User: The target is an AP2 domain-containing protein from Verrucomicrobiae: MSQPDPNYAIARIDLPDAGTHGWQVRLQRRGIKYAKFFGDRVHGHPEHALLAARRWRNALLEKLTDQARICERSPRNSSGVVGVSKITVSAANGTTYHFWQATWSPAPGQRRCVKFSIKRYGDREAFQRAVEARTEGIND
The starting design is a 67-residue minibinder: DDNEKLIIKSKGITITLNPKEIEMTPDAKNEEEEKIQDKLFDIAVKKFNIGFKKLYYLLKKLLKKLQ

Predicted complex (target, then binder):
Amino acid sequence: MSQPDPNYAIARIDLPDAGTHGWQVRLQRRGIKYAKFFGDRVHGHPEHALLAARRWRNALLEKLTDQARICERSPRNSSGVVGVSKITVSAANGTTYHFWQATWSPAPGQRRCVKFSIKRYGDREAFQRAVEARTEGIND
Amino acid sequence: DDNEKLIIKSKGITITLNPKEIEMTPDAKNEEEEKIQDKLFDIAVKKFNIGFKKLYYLLKKLLKKLQ
Repeated sequence: MSQPDPNYAIARIDLPDAGTHGWQVRLQRRGIKYAKFFGDRVHGHPEHALLAARRWRNALLEKLTDQARICERSPRNSSGVVGVSKITVSAANGTTYHFWQATWSPAPGQRRCVKFSIKRYGDREAFQRAVEARTEGIND
Repeated sequence: DDNEKLIIKSKGITITLNPKEIEMTPDAKNEEEEKIQDKLFDIAVKKFNIGFKKLYYLLKKLLKKLQ
């Protein structure tokens, strides 16, 4: 049974001419770049630096996974309702889909979103459903 | 004590240094700041062995020239 890659997003750095040895975590999510380097010598051993890198990566991934529950944010649209935005999603074949999306935070570090298809419901009904879903989610 | 750290922060660039680690905080607000931050982080990793205090002054000088 294959295992998940234990070093996902972690690269070994060995620059013998510079004397730099360590582990580097790099992640990019939603256009934001995260990076941290963990040196071997000062961590005491390469395996200790790797464990530190894995712990930091795991904490970051957990934080970013919570943020991924929040759908993509758009610039403020003409809607004027905080947390309710019209979005367009493109499929690989070039077909576009339009939604009204509601987003909110039910608890610190958590985000929820729901989408209502404009093709299925029409523009006005999809918008109203998004507003109602956000209002109920905030009041829950 | 072992909790020493030095922070380079200027116009969307934030890099934190201590004896063990280099951290890039994602504060860049545009592509230009992002490119500068990436470059400084890469240089910091390459030169980490000189010690974090010397590295701090090196990166501050480079940042001044790049901005």
Where do they meet?

Model: A binder strand pairs with the target's strand around A35 and F37, while the binder's first helix lies across target Q24, R26 and F37. All structures and binding outcomes here come from computation, not experiment. Each step modifies the best design so far, and its replacements are kept only if it does better.

User: What does the binder replacement K65I do?

Model: Predicted binding is essentially unchanged. Neither lysine nor isoleucine keeps steady contact with the target from this spot in the second helix.

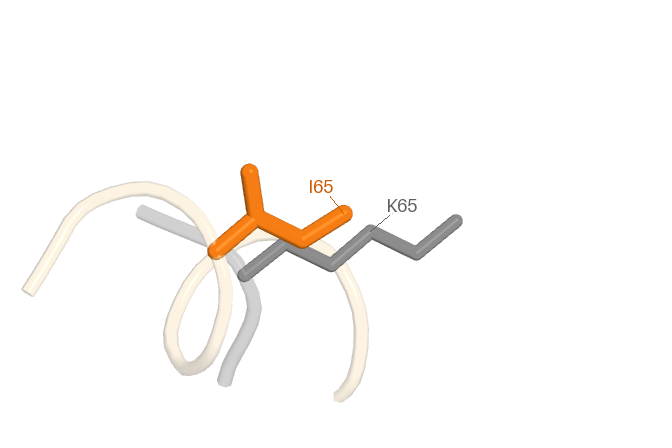
K65I, with no target residue near enough to draw; close-ups show old side chains in gray, new ones in orange and target residues in blue. Only one of the repeated predictions is pictured each time, with dashes for its possible hydrogen bonds; the discussion ignores those that don't recur across predictions.

User: And P26F/A28P/N49H?

Model: This outperforms the start in silico and becomes the best design so far. In the binder's strand, P26 rests against target I32 and Y34, whereas F26 forms a backbone hydrogen bond with target K33, plausibly helped by the NH that proline lacks. Binder P28 grazes target G31, and H49 trades contacts with target G19 and R41 for a hydrogen bond to the A18 backbone. No single replacement can be credited yet.

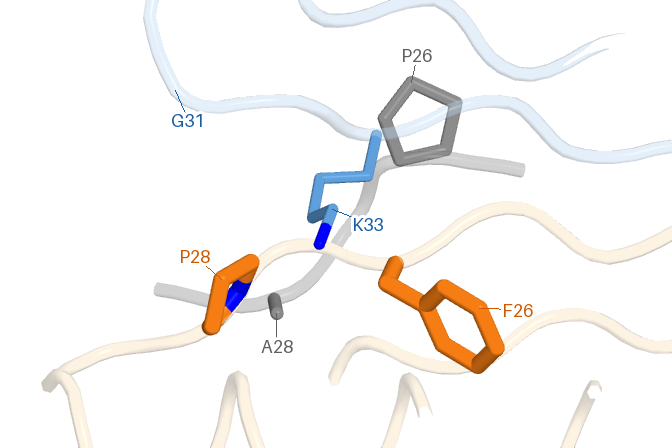
P26F and A28P beside target G31 and K33.

User: What about F26V/E34R/D38Q?

Model: It comes out far behind in the prediction, with no reliable placement on the target. Binder helix residues E34 and D38 both form salt bridges to target K33, and D38 also to R26. Removing both acids and adding arginine probably suits this positive patch poorly, though F26V may contribute.

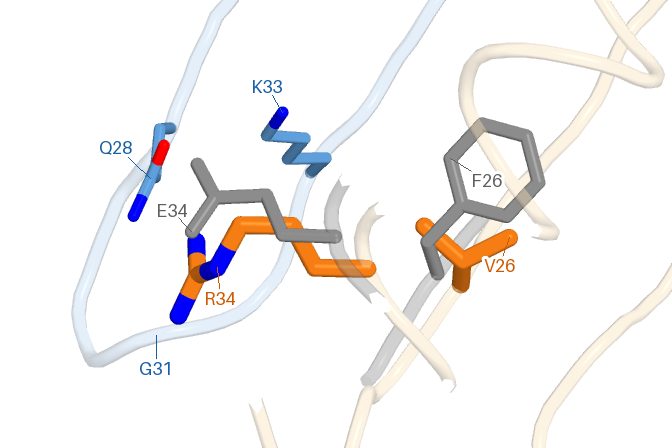
F26V and E34R near target Q28, G31 and K33.

User: How does K11I/K20Y/P28N fare?

Model: It is predicted to bind much worse, and the complex is uncertain. Binder loop residue K20 lies against target V42, while K11 and P28 only brush the target. These modest contacts don't reveal which replacement is responsible.

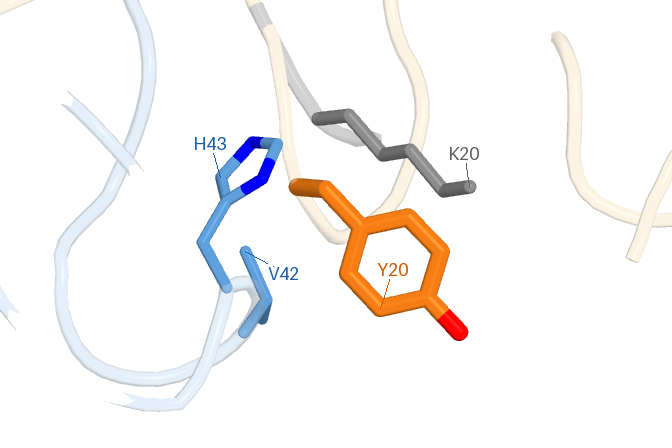
K20Y near target V42 and H43.

User: And K11D/F26K/V45T?

Model: This underperforms badly in silico, leaving no dependable model. F26K puts a positive charge beside target K33, and V45T makes a helix residue that touches target F37 more polar. Either could hurt, and K11D cannot be excluded.

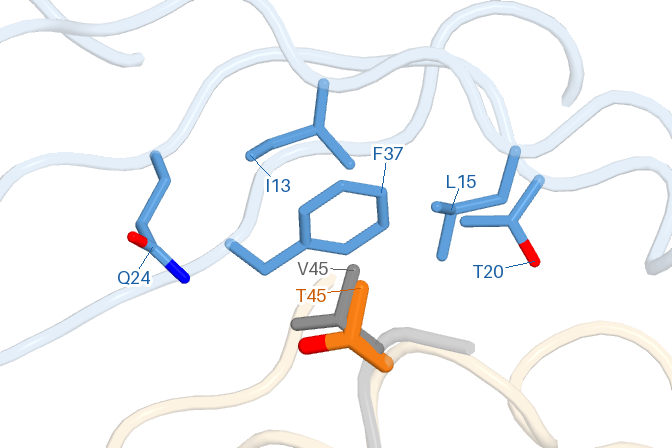
V45T among target I13, L15, T20, Q24 and F37.

User: What happens with Q37V?

Model: The design falls far behind in the prediction. Neither residue steadily touches the target from this helix position. Binder D27 loses its salt bridge to target R120, but the local contacts don't explain the drop.

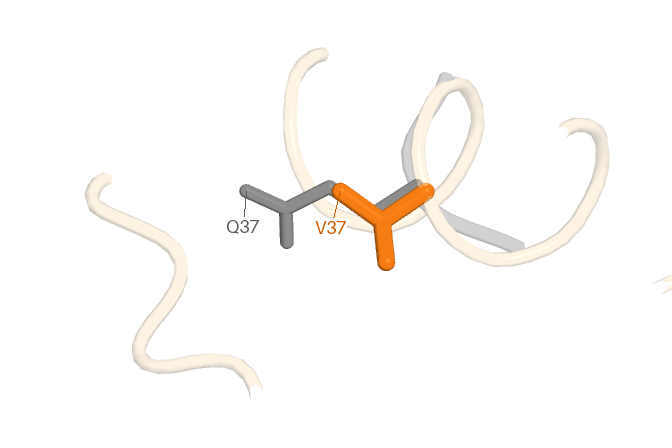
Q37V, with no target residue near enough to draw.

User: What about E21L/E34Q/F41Y?

Model: Predicted binding is much worse, with no trustworthy arrangement. The binder gives up the acids that pair with target K36 and K33. It also adds a hydroxyl to helix residue F41, which sits against target Q24, R26 and A35 to F37. Lost charge pairing or crowding could each be responsible.

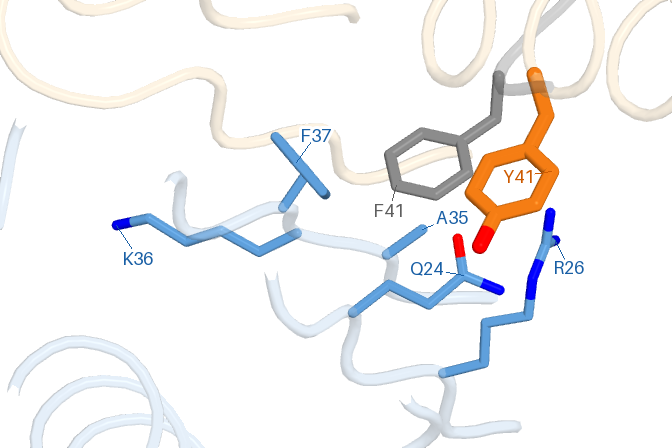
F41Y against target Q24, R26, A35, K36 and F37.

User: And K29Y?

Model: It underperforms in silico. The loop lysine has no steady contact, and tyrosine only skims target G31. Meanwhile, binder D27 leaves target I32 and R120 for Y97, possibly a poor exchange.

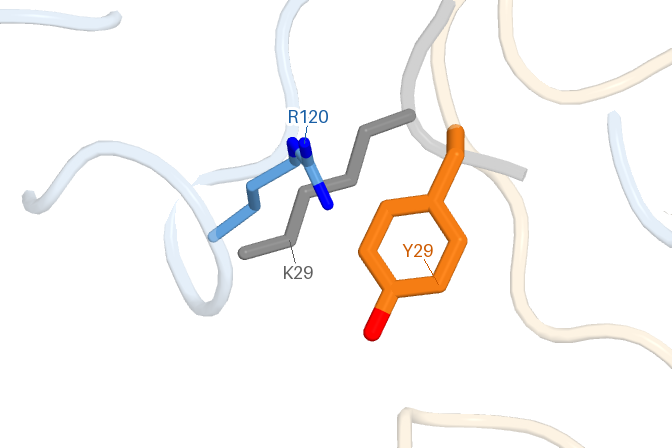
K29Y near target R120.

User: How about K20G?

Model: This is predicted to bind far worse. Glycine gains a backbone hydrogen bond with target G39 but loses lysine's contact with V42. Binder F41 also leaves target F37, and the salt bridge from binder D27 to target R120 disappears. A more flexible loop may unsettle the wider interface.

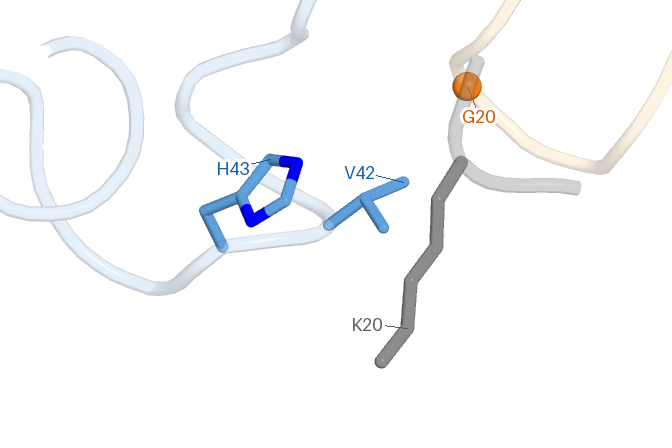
K20G near target V42 and H43.

User: What does E34Q/V45I/F48Y do?

Model: It comes out well behind in the prediction, without a convincing bound position. Binder E34 loses the charge that pairs with target K33, while V45 and F48, both against target F37, grow larger. That surface may have little room, but the effects can't be separated.

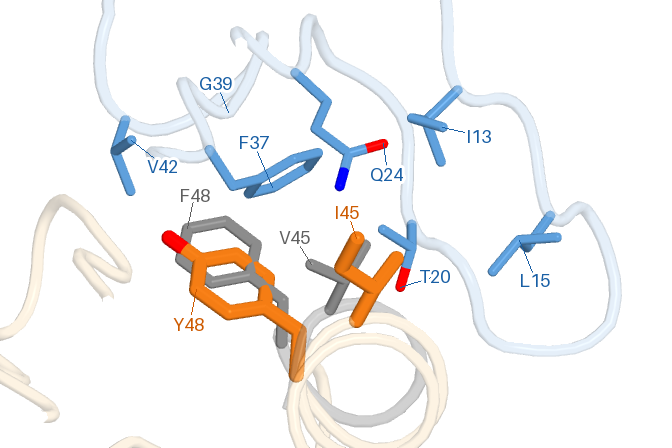
V45I and F48Y near target I13, T20, Q24 and F37.

User: And E34W?

Model: In silico, it underperforms by a wide margin. Tryptophan touches target Q28, G31 and K33, but the salt bridge to K33 is gone, as is binder D27's to target R120. Added surface apparently cannot replace charge pairing, consistent with the earlier variants carrying arginine or glutamine here.

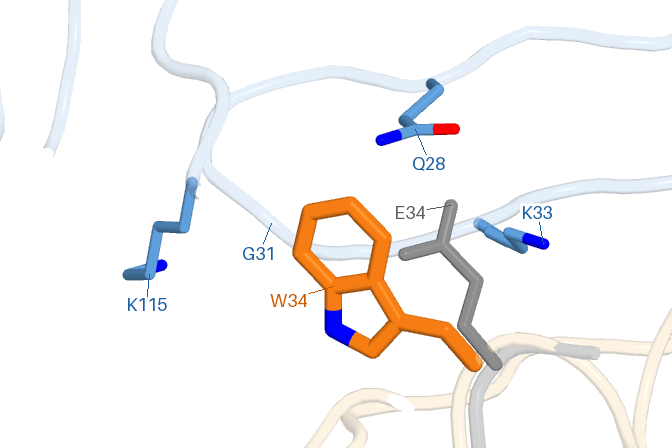
E34W beside target Q28, G31, K33 and K115.

User: What about K20L/E23D/K29M?

Model: The prediction puts it far behind. Binder L20 still touches target V42, and M29 makes only glancing contacts. In the strand, the shorter D23 keeps the salt bridge to target K36 but no longer reaches W56. That lost reach may matter, though it isn't tested alone.

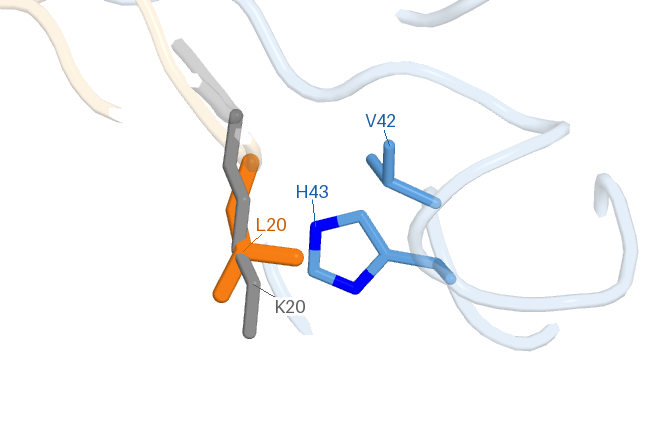
K20L near target V42 and H43.

User: And F26P?

Model: This reversal is predicted to bind much worse, and its placement is unreliable. Proline cannot donate a backbone hydrogen bond, so it likely disrupts pairing with target K33. The starting design accommodates P26, so the cost may depend on the accompanying P28 and H49.

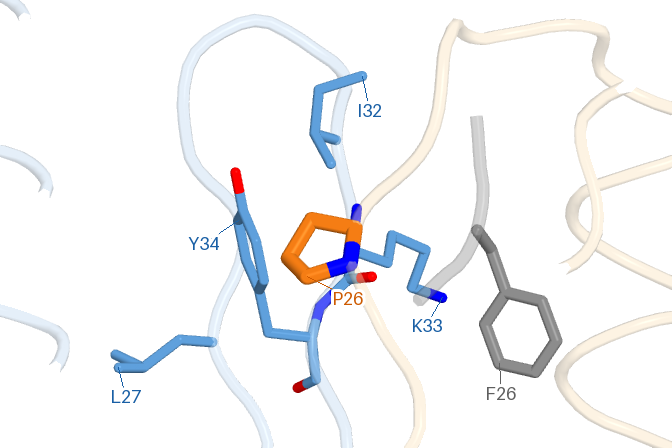
F26P beside target L27, I32, K33 and Y34.

User: What happens with I22Q?

Model: It comes out ahead in the prediction and is carried forward. This strand position keeps its backbone hydrogen bond with target F37 but loses its packing there. The binder shifts, bringing P28 against target G31 and letting Q37 hydrogen-bond to the G31 backbone. The gain may come from this repositioning more than from glutamine's own contacts.

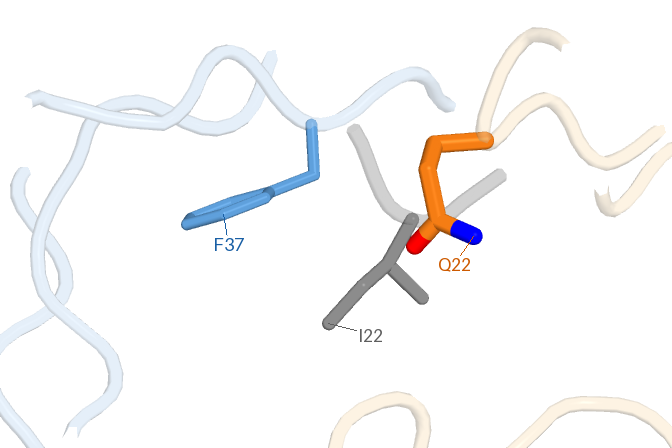
I22Q beside target F37.

User: How does F48L fare?

Model: It is predicted to bind worse. From the binder's helix, phenylalanine covers target I13, T20, Q24 and F37, while leucine reaches only I13 and F37. Binder V45 also loses its backbone hydrogen bond to target Q24. The smaller side chain seems to underfill this patch.

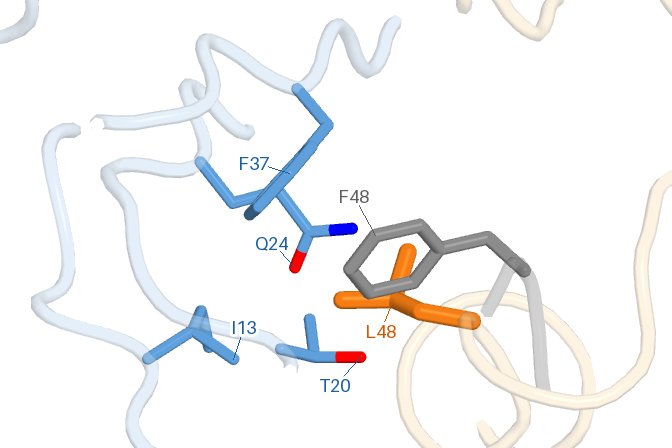
F48L against target I13, T20, Q24 and F37.

User: And D27N?

Model: The prediction is about level, so D27 stays. The binder shifts, and asparagine keeps the strand's contact with target I32 while losing a hydrogen bond to S105 and a salt bridge to R111. Those outlying links appear dispensable in this design.

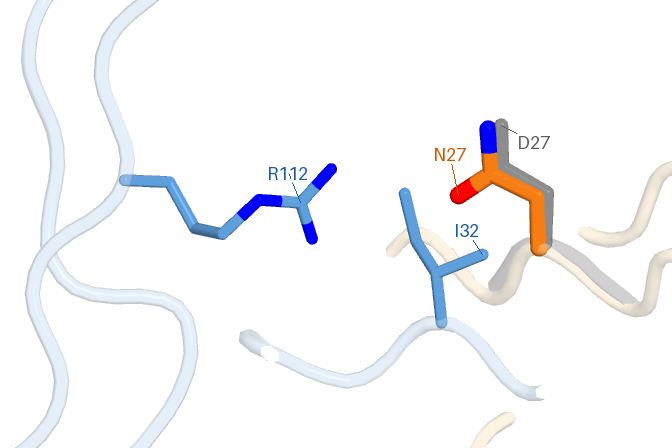
D27N near target I32 and R112.

User: What about Q37V on this background?

Model: Here it outperforms the best design so far in silico and is kept. Valine gives up glutamine's hydrogen bond to target G31 but stays against K33, and binder D38 now packs against K33 too. The shift accompanying I22Q brings position 37 into the interface, where a compact nonpolar group may suit lysine's hydrocarbon stem. That could explain why the same replacement now has the opposite effect.

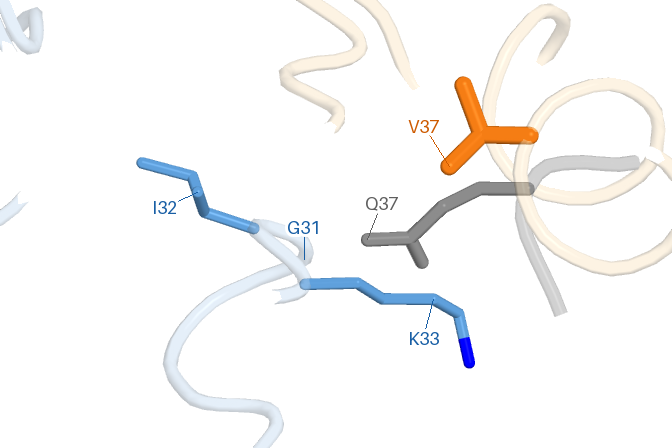
Q37V beside target G31, I32 and K33.

User: Which design is best overall?

Model: The one carrying I22Q/P26F/A28P/Q37V/N49H, which is predicted to bind far better than the start: DDNEKLIIKSKGITITLNPKEQEMTFDPKNEEEEKIVDKLFDIAVKKFHIGFKKLYYLLKKLLKKLQ

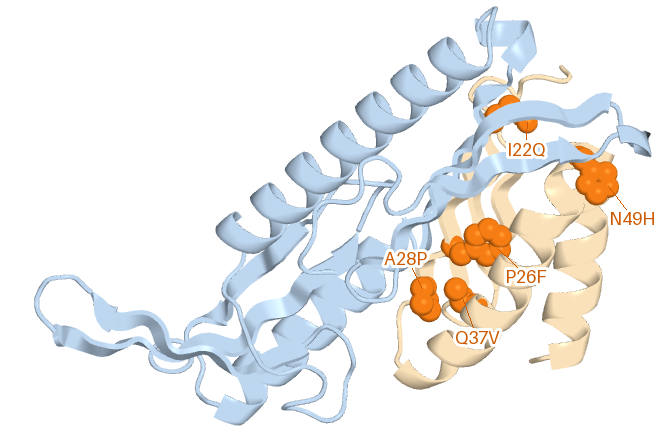
The final complex, with the target pale blue, the binder pale orange and side chains that differ from the start as orange spheres.

User: So what does this target want from a binder?

Model: The predictions favor a strand whose backbone pairs with target F37, A35 and K33 through binder Q22, M24 and F26. They also favor acids facing the target's lysines: binder E21 and E23 at K36, and D38 at K33. Binder E34 is worth keeping too, although its salt bridge is absent from the final model.

Along the binder's helix, F41 and V45 cover the area around target R26, and H49 meets target L15, A18 and T20, though none is tested alone. Position 48 favors phenylalanine over leucine against target I13 and F37, and position 37 favors valine only with Q22 present.

The predictions argue against returning proline to binder position 26, and against glycine at 20, tyrosine at 29 and tryptophan at 34, even when a replacement brings new contacts.